User: My target is a thioesterase domain-containing protein from Erysipelotrichales, possibly just one domain of it.

Target sequence: MKQRLFEERLQYFLTQRMTDEGTINAMMDMKLVSADYEDKTVILEFPVCTWQMNPAGSLHGGMIATALDITMGCIAYISSEAVFTPTIQMAVNFVGGVKQGDCLVVEGICDHDGSRMAQTRAVAKVKSSGKVVATAIGSYVMNTKK

Starting 65-residue minibinder: SSDSSDDDEDRRFYLEELRKNLAKLRKELKKARASGGASEKQIRRIEMAISAAEALIAAIEEMLQ

Predicted structure:
């Protein structure tokens, strides 16, 4: 039952963001790679597009941060019964770049899903090389508001 | 246990929110089909979102039994 809820919440998360045309969640064009109920882990990939480039021709750091935020928010949401899981805080360590035409692969892990908050972490890698380009930690509200 | 009254109250609230969203999606689908201007891709996206909402609602309804 809890695994079924995890899987259905994952599909709901992904499909709702597809339909929000013009929003950053939709523009990021995320694809599911895998998810693991027991490990509270999700892996998403994000194609790297021209509009996301910084002046140096690398994926903008803000876009890497956006992908990390979506992925950590995703695992916080699907690991809980919260109605929504807005970001409290996120800390990002940028260690490399990604070229246009590649993909950013982001693994999110929910380390703790307390009654009010989730504590998460993520690692972002270049799909073609497996090279780490960022790491993050984050906290997300778990709102079940009556 | 999984059937505590507080947990069930939260689940009923979530169910209400999901049902509102499902109604919105069904209206969007009807408009997209009627307009003739919506792409096949957009219609498919709305259909997938409806199916996911229906499945999630069903899962929560089962937990409330």
């Amino acid at each position: 039952m809890k695994q079924r809820l995890f899987e259905e919440r994952l599909q709901y998360f992904l499909t709702q963001r597809m339909t929000d045309e013009g929003t950053i969640n939709a523009m990021m064009d995320m694809k599911l790679v895998s998810a693991d109920y027991e490990d509270k882990t999700v892996i998403l990939e994000f194609p790297v597009c021209t509009w996301q480039m910084n002046p140096a021709g690398s994926l903008h750091g803000g876009m890497i941060a956006t992908a990390l935020d979506i992925t950590m928010g995703c695992i916080a949401y699907i690991s809980s019964e919260a109605v929504f899981t807005p970001t409290i805080q996120m800390a990002v360590n940028f260690v490399g770049g990604v070229k246009q035409g590649d993909c950013l692969v982001v693994e999110g892990i929910c380390d703790h899903d307390g009654s009010r908050m989730a504590q998460t972490r993520a690692v972002a890698k270049v799909k073609s090389s497996g090279k780490v380009v960022a790491t993050a930690i984050g906290s997300y509200v778990m709102n079940t508001k009556k | 246990s999984s059937d505590s009254s507080d947990d069930d109250e939260d689940r009923r609230f979530y169910l209400e929110e999901l049902r509102k969203n499902l109604a919105k999606l069904r209206k969007e689908l009807k408009k997209a089909r009627a307009s003739g201007g919506a792409s096949e891709k957009q219609i498919r996206r709305i259909e997938m979102a409806i199916s996911a909402a229906e499945a999630l609602i069903a899962a929560i309804e089962e937990m409330l039994q």

Where does the binder sit?

Reply: Its two helices lie against a largely helical part of the target that includes L5, R9, Y12, T15 and Q16. Target loops add V83 and the tail from T144 to K146. None of these binders has been made or tested, so all structures and binding effects are predictions.

User: Does D3L cost us anything in binding?

Reply: No, predicted binding holds. Binder position 3, at the start of the first helix, has no steady target contact as either aspartate or leucine, so the new hydrophobic side chain has nothing to grip. The starting design remains the parent, the best so far and the base for the next swap.

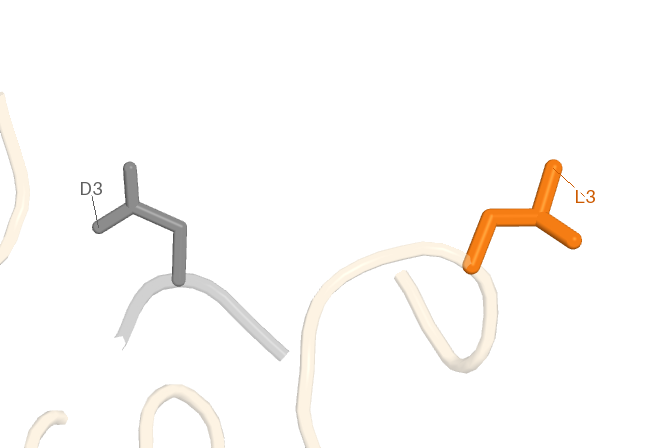
D3L with the old binder laid onto the new pose, old side chain gray and new orange; target residues, blue in these close-ups, are too distant to be drawn. The close-ups each come from a single predicted structure, whose polar contacts are dashed; the discussion ignores those that don't recur across predictions.

User: What's the likely effect of L18S?

Reply: Likely a large loss in binding. In the first helix, binder L18 rests against target Y12, while serine makes no steady contact. Binder D10 also loses its hydrogen bond to target T144, and small gains elsewhere don't compensate. A small polar side chain probably cannot replace leucine's hydrophobic cover on that ring. The parent stays.

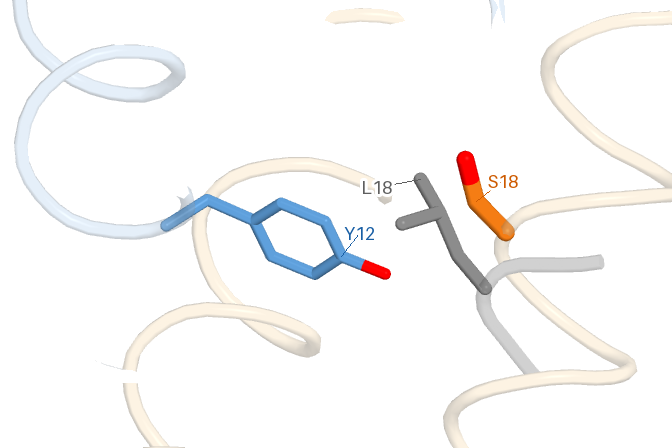
L18S beside target Y12.

User: Do N21T, M48L, A49T and A53I together make the binder stickier?

Reply: No, it is predicted to be far less sticky. In the parent, binder N21 hydrogen-bonds to target Y12 and Q16. On the second helix, binder M48 grazes target T15 and M18, binder A49 sits against target T15, and binder A53 against target Y12. The variant has no reliable modelled placement, so its contacts are unknown. Branched side chains may crowd the snug alanine sites, but no single swap can be blamed. The set is dropped.

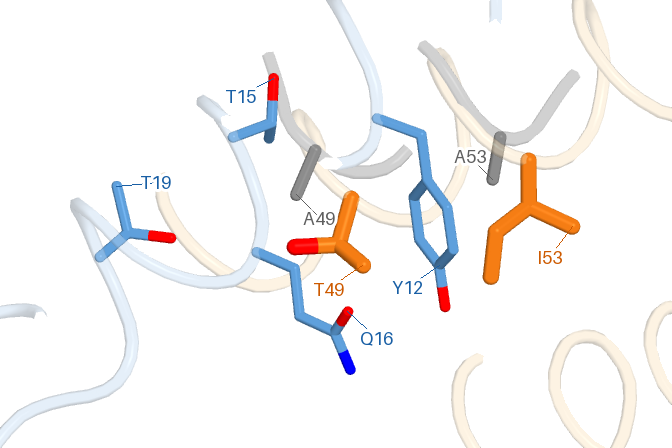
A49T and A53I with target Y12, T15, Q16 and T19.

User: I'm worried L25F might wreck binding. Should I be?

Reply: No, it is predicted to enhance it. Binder L25, in the first helix, only brushes target Q16 and T19, whereas the broader phenylalanine ring lies against Q16, plausibly filling spare room. Binder N21 loses its hydrogen bond to that glutamine, and binder E28 nears the like-charged target D20. However, binder K41 gains a salt bridge to target D29, and binder Q42 a hydrogen bond to the target T19 backbone. This variant becomes the parent.

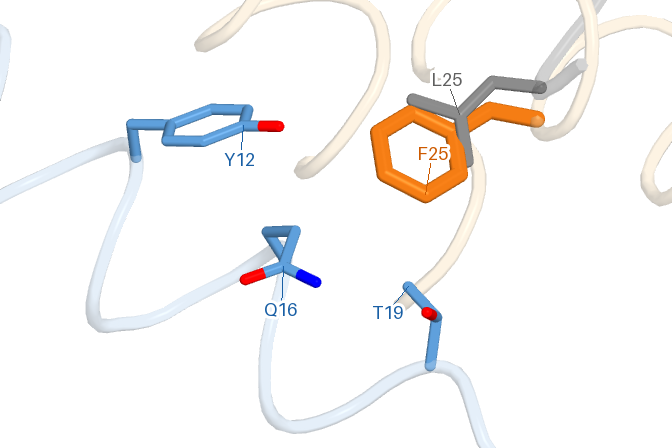
L25F with target Y12, Q16 and T19.

User: Could you tell me whether S39T makes this a weaker binder?

Reply: Yes, much weaker in the prediction. Binder S39, in the loop between the helices, just reaches target E21, and threonine has no steady contact. The new links from binder K41 and Q42 vanish too. Serine's own faint contact hardly explains so large a loss; perhaps threonine's extra methyl disturbs the turn into the second helix. We keep serine.

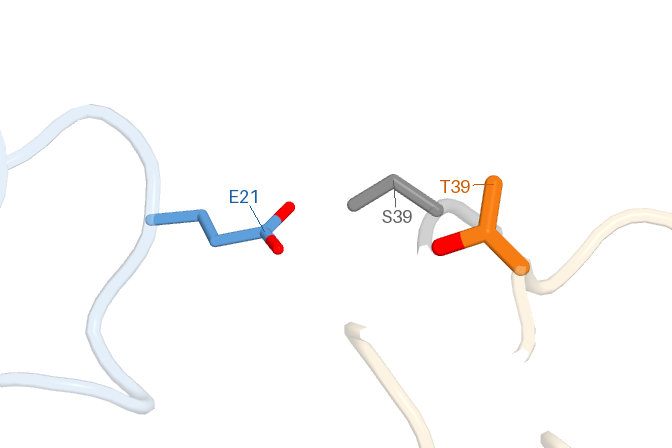
S39T near target E21.

User: Does K24E cost us any binding?

Reply: Yes, the prediction is that binding is lost to a clear degree. Binder K24, in the first helix, forms a salt bridge with target D20, and glutamate finds no steady partner. Reversing the charge presumably trades attraction for repulsion near that aspartate. Lysine stays.

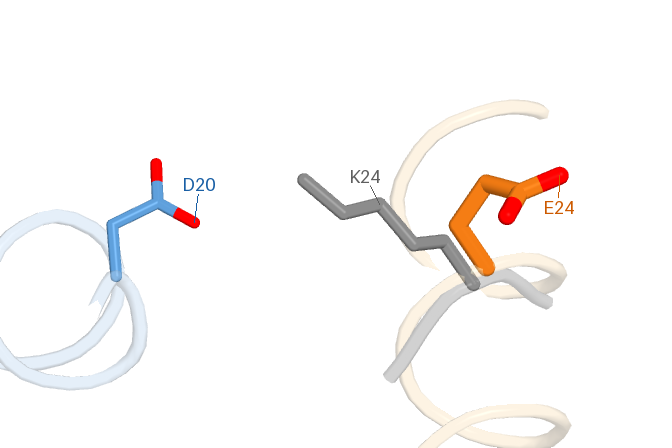
K24E near target D20.

User: What's the likely effect of M48E?

Reply: Likely no real change in binding. In this parent, binder M48 leans on target T15 from the second helix, and glutamate does the same. The position seems exposed enough to accept a charge. The parent is unchanged.

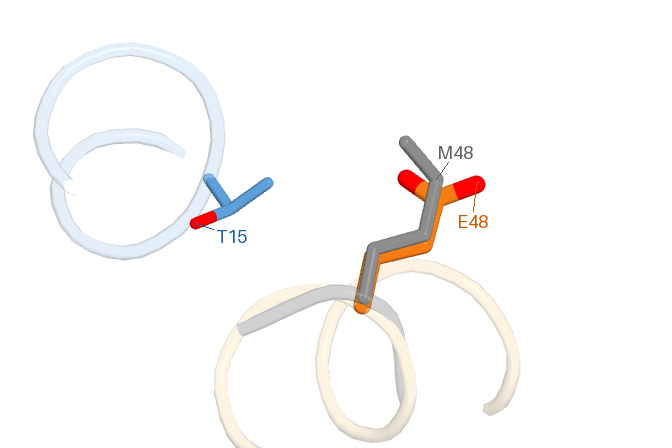
M48E beside target T15.

User: Does combining F13Y, E17H, M48D and A59L make it stickier?

Reply: Yes, stickier according to the prediction. In the first helix, binder Y13 keeps phenylalanine's contacts with target V83, K145 and K146, and binder H17 settles against target V83, which glutamate only skimmed. Binder D10 also gains a salt bridge to target K145.

In the second helix, binder D48 still meets target T15. Binder L59 reaches target M1, R4, L5 and E8, where alanine met only R4. Fuller packing at binder positions 17 and 59 is a plausible cause, though the swaps cannot be credited separately. All four carry forward into the new parent.

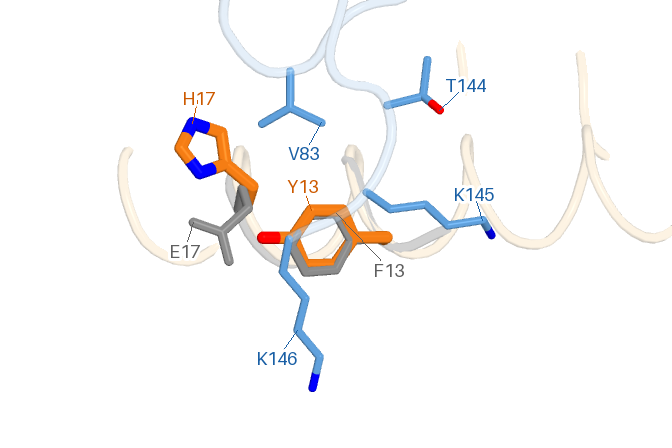
F13Y and E17H with target V83, T144, K145 and K146.

User: Should I worry that D6E might wreck binding?

Reply: No, it seems to leave predicted binding alone. Binder D6, early in the first helix, scarcely reaches target K145, and the longer glutamate forms a salt bridge with it. That brings no clear benefit, perhaps because water competes for exposed charges and binder D10 already pairs with that lysine. The swap is not kept.

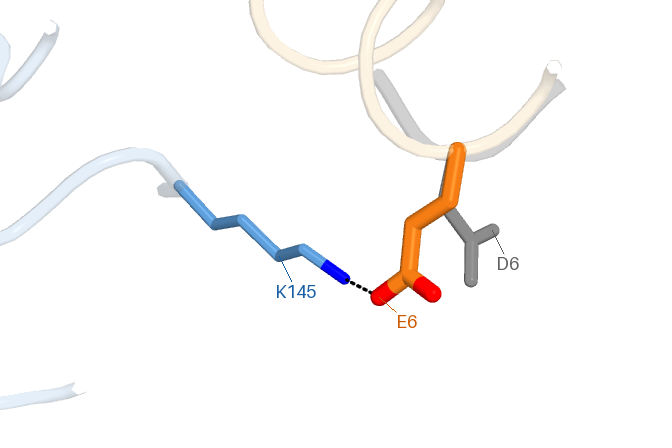
D6E beside target K145.

User: I was wondering whether A49L makes it a weaker binder.

Reply: Yes, it is expected to be weaker. Binder A49 sits against target T15, while leucine spreads over target Y12, T15, Q16 and T19. But binder F25 shifts from target Q16 to Y12, and binder K41 loses its salt bridge to target D29. Despite touching more of the target, the larger side chain seems to push its neighbors out of place. Alanine stays.

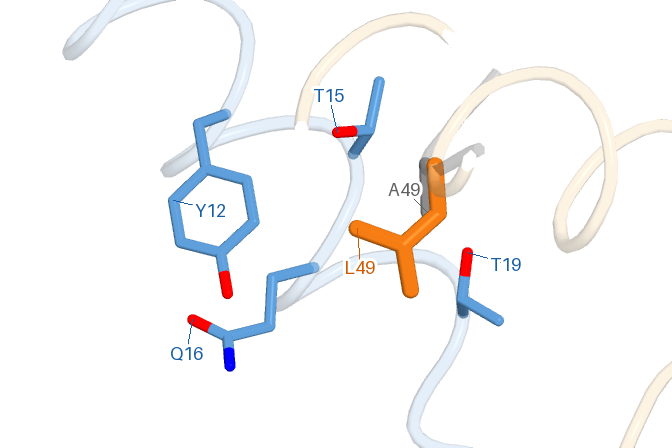
A49L among target Y12, T15, Q16 and T19.

User: Does R45K cost us anything?

Reply: Yes, some predicted binding is clearly lost. From the second helix, binder R45 lies along target M18 and pairs with target D29, although the positive target K31 is close. Lysine only grazes target M18 and T19, and neither it nor binder K41 bridges to target D29. Charge alone appears insufficient; arginine's reach and flat guanidinium group probably matter. The parent keeps arginine.

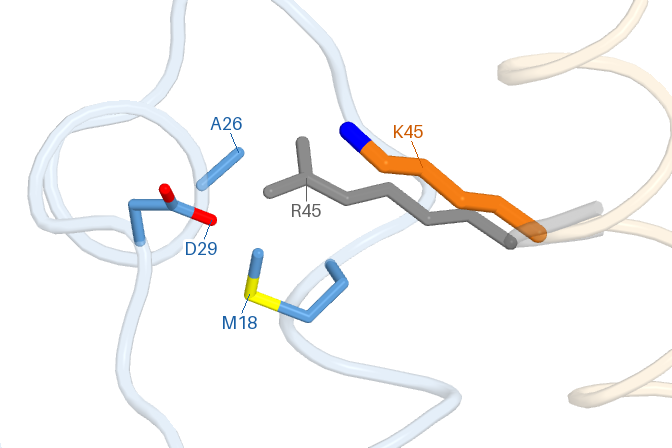
R45K with target M18, A26 and D29.

User: What's the likely effect of Y13F, F25L, D48M and L59V together?

Reply: Likely a loss in binding. Binder F13 keeps target V83 and K145 but lets go of K146. Binder L25 and M48 only skim target Q16 and T15, respectively, and the shorter binder V59 misses target M1. Both salt bridges to target D29 go, although binder N21 and A49 regain hydrogen bonds to target Q16. Undoing the helpful L25F swap may contribute, but this variant cannot separate the causes. The parent stands.

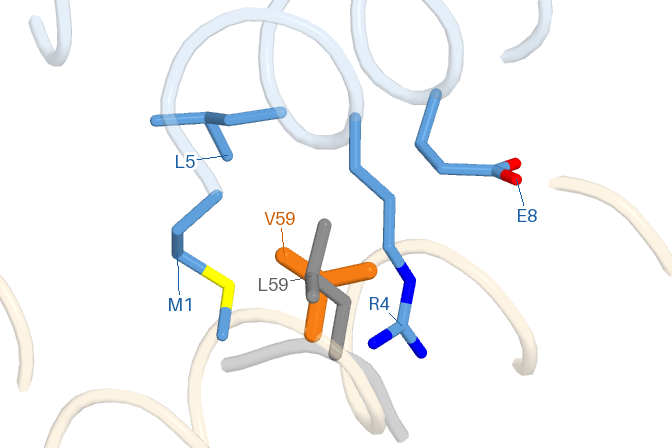
L59V with target M1, R4, L5 and E8.

User: Does Y14A make the binder stickier?

Reply: No, it is modelled as about equally sticky. Binder Y14, in the first helix, hydrogen-bonds to target R9 and Y77 and lies against target R9 and V83. Alanine retains only a faint touch on V83, and binder D10 loses its hydrogen bond to target T144. The contacts don't explain why so little changes, but the tyrosine appears less important than it looks. The parent is retained.

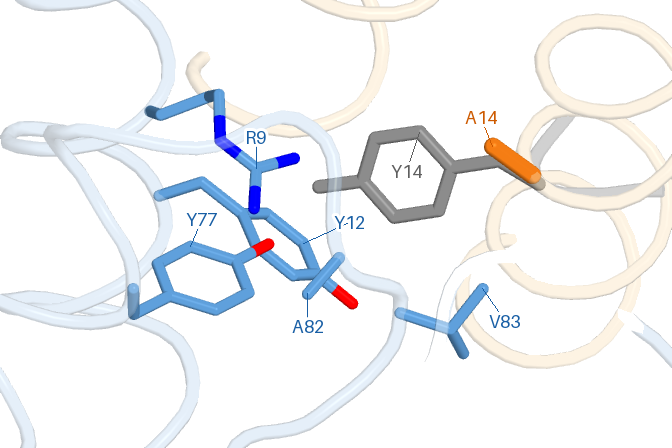
Y14A with target R9, Y12, Y77, A82 and V83.

User: I'm worried about Y14H wrecking binding. Should I be?

Reply: No, binding is expected to stay about level. Histidine keeps the hydrogen bond to target R9 and the packing against target V83, but not the bond to target Y77. Binder D10 again loses its bond to target T144. Together with the alanine variant, this suggests neither lost bond is essential. The parent keeps tyrosine.

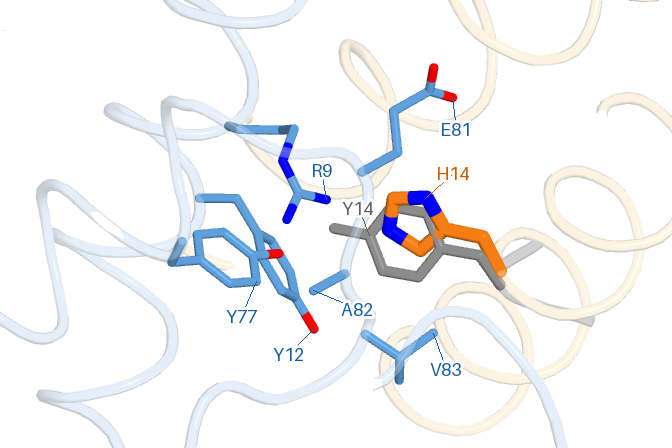
Y14H with target R9, Y12, Y77, E81, A82 and V83.

User: Might you tell me whether K24S, Q42D, A53G and E62S together make a weaker binder?

Reply: Yes, a far weaker one is predicted. Binder K24 only grazes target D20 in this parent, and serine has no steady contact. Binder Q42 hydrogen-bonds to the target T19 backbone and rests on target E21, whereas aspartate loses that bond and puts like charges together. Binder G53 hardly meets target Y12, which alanine pressed against, and binder S62 gives up glutamate's salt bridge to target R4. Glycine may also loosen the helix. Any of these could contribute, and none is kept.

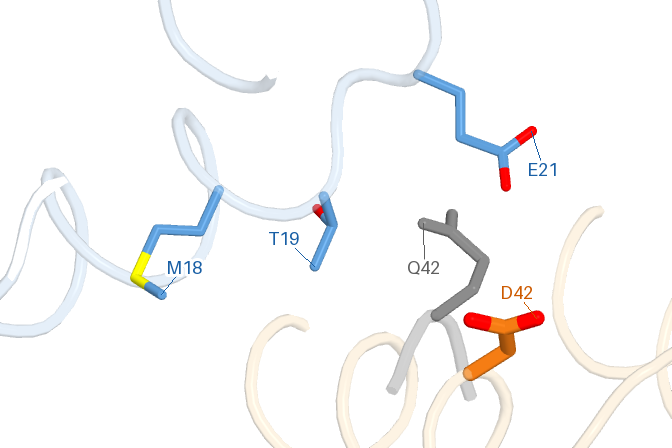
Q42D with target M18, T19 and E21.

User: Do Y14W, R45W, A49T and A52I together cost us binding?

Reply: Yes, the predicted loss is large. No dependable pose emerges, so only the old contacts are known. The tryptophans replace binder Y14, by target R9 and Y77, and binder R45, whose salt bridge to target D29 tryptophan cannot make. Branched residues replace binder A49, against target T15, and binder A52, against target Q11 and Y12. Crowding would fit the A49L result, but remains a guess with these swaps combined. The parent stays.

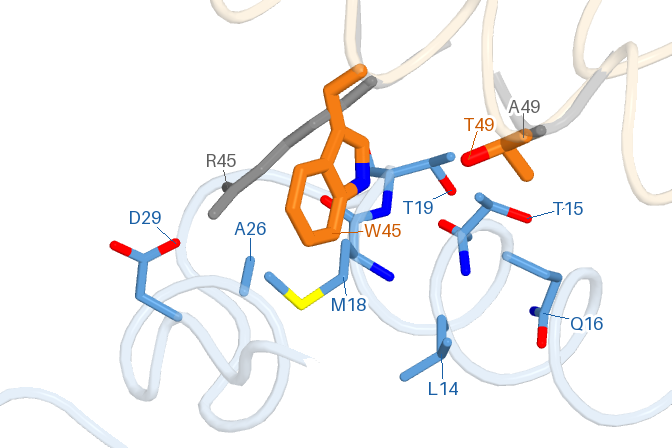
R45W and A49T laid onto the earlier design's pose, with target L14, T15, Q16, M18, T19, A26 and D29.

User: What's the likely effect of H17Y, K24F, A49D and L59V together?

Reply: Likely a large drop in binding. Binder Y17 still meets target V83, but binder F24 has no steady contact where lysine grazed target D20. Binder D49 only brushes target T15, Q16 and T19, binder V59 again misses target M1, and binder K41 loses target D29. A charge in the tight alanine site is one suspect, though it is not isolated. The set is dropped.

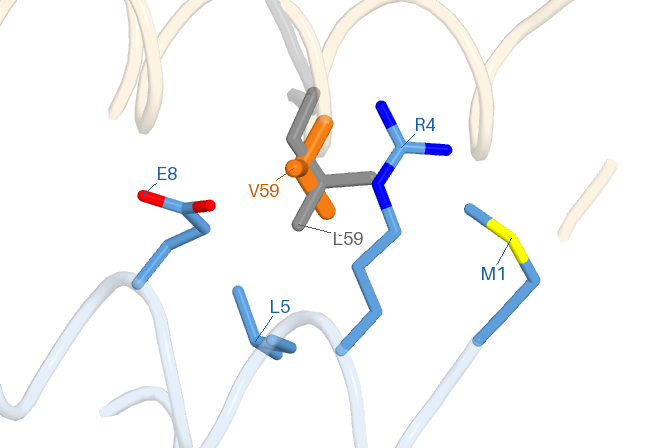
L59V beside target M1, R4, L5 and E8.

User: Which design is best overall, and what does this target want?

Reply: The best carries L25F plus F13Y, E17H, M48D and A59L. It is predicted to bind better than the start, with a confidently modelled interface.

Final sequence: SSDSSDDDEDRRYYLEHLRKNLAKFRKELKKARASGGASEKQIRRIEDAISAAEALIALIEEMLQ

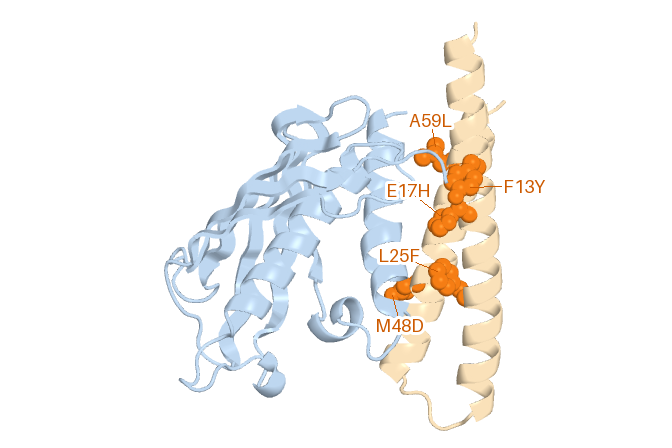
The whole final complex, target pale blue and binder pale orange, with side chains that differ from the start as orange spheres.

The predictions favor hydrophobic cover around target Y12 and Q16, with leucine at binder position 18 and phenylalanine at 25. Facing the same target helix, they favor small alanine at binder position 49 and, on evidence from grouped swaps only, at 52 and 53.

They also favor binder R45 by target D29, K24 near target D20, and serine at loop position 39. Binder Y13 and H17 by target V83, and L59 by target M1 and L5, are supported only as part of a group. Binder positions 3, 6, 14 and 48 tolerate the single swaps tried.

The predictions argue against a small polar residue at binder position 18, bulk at 49, a negative charge at 24, threonine at 39 and lysine at 45. An added contact appears useful only when the surrounding interface still fits.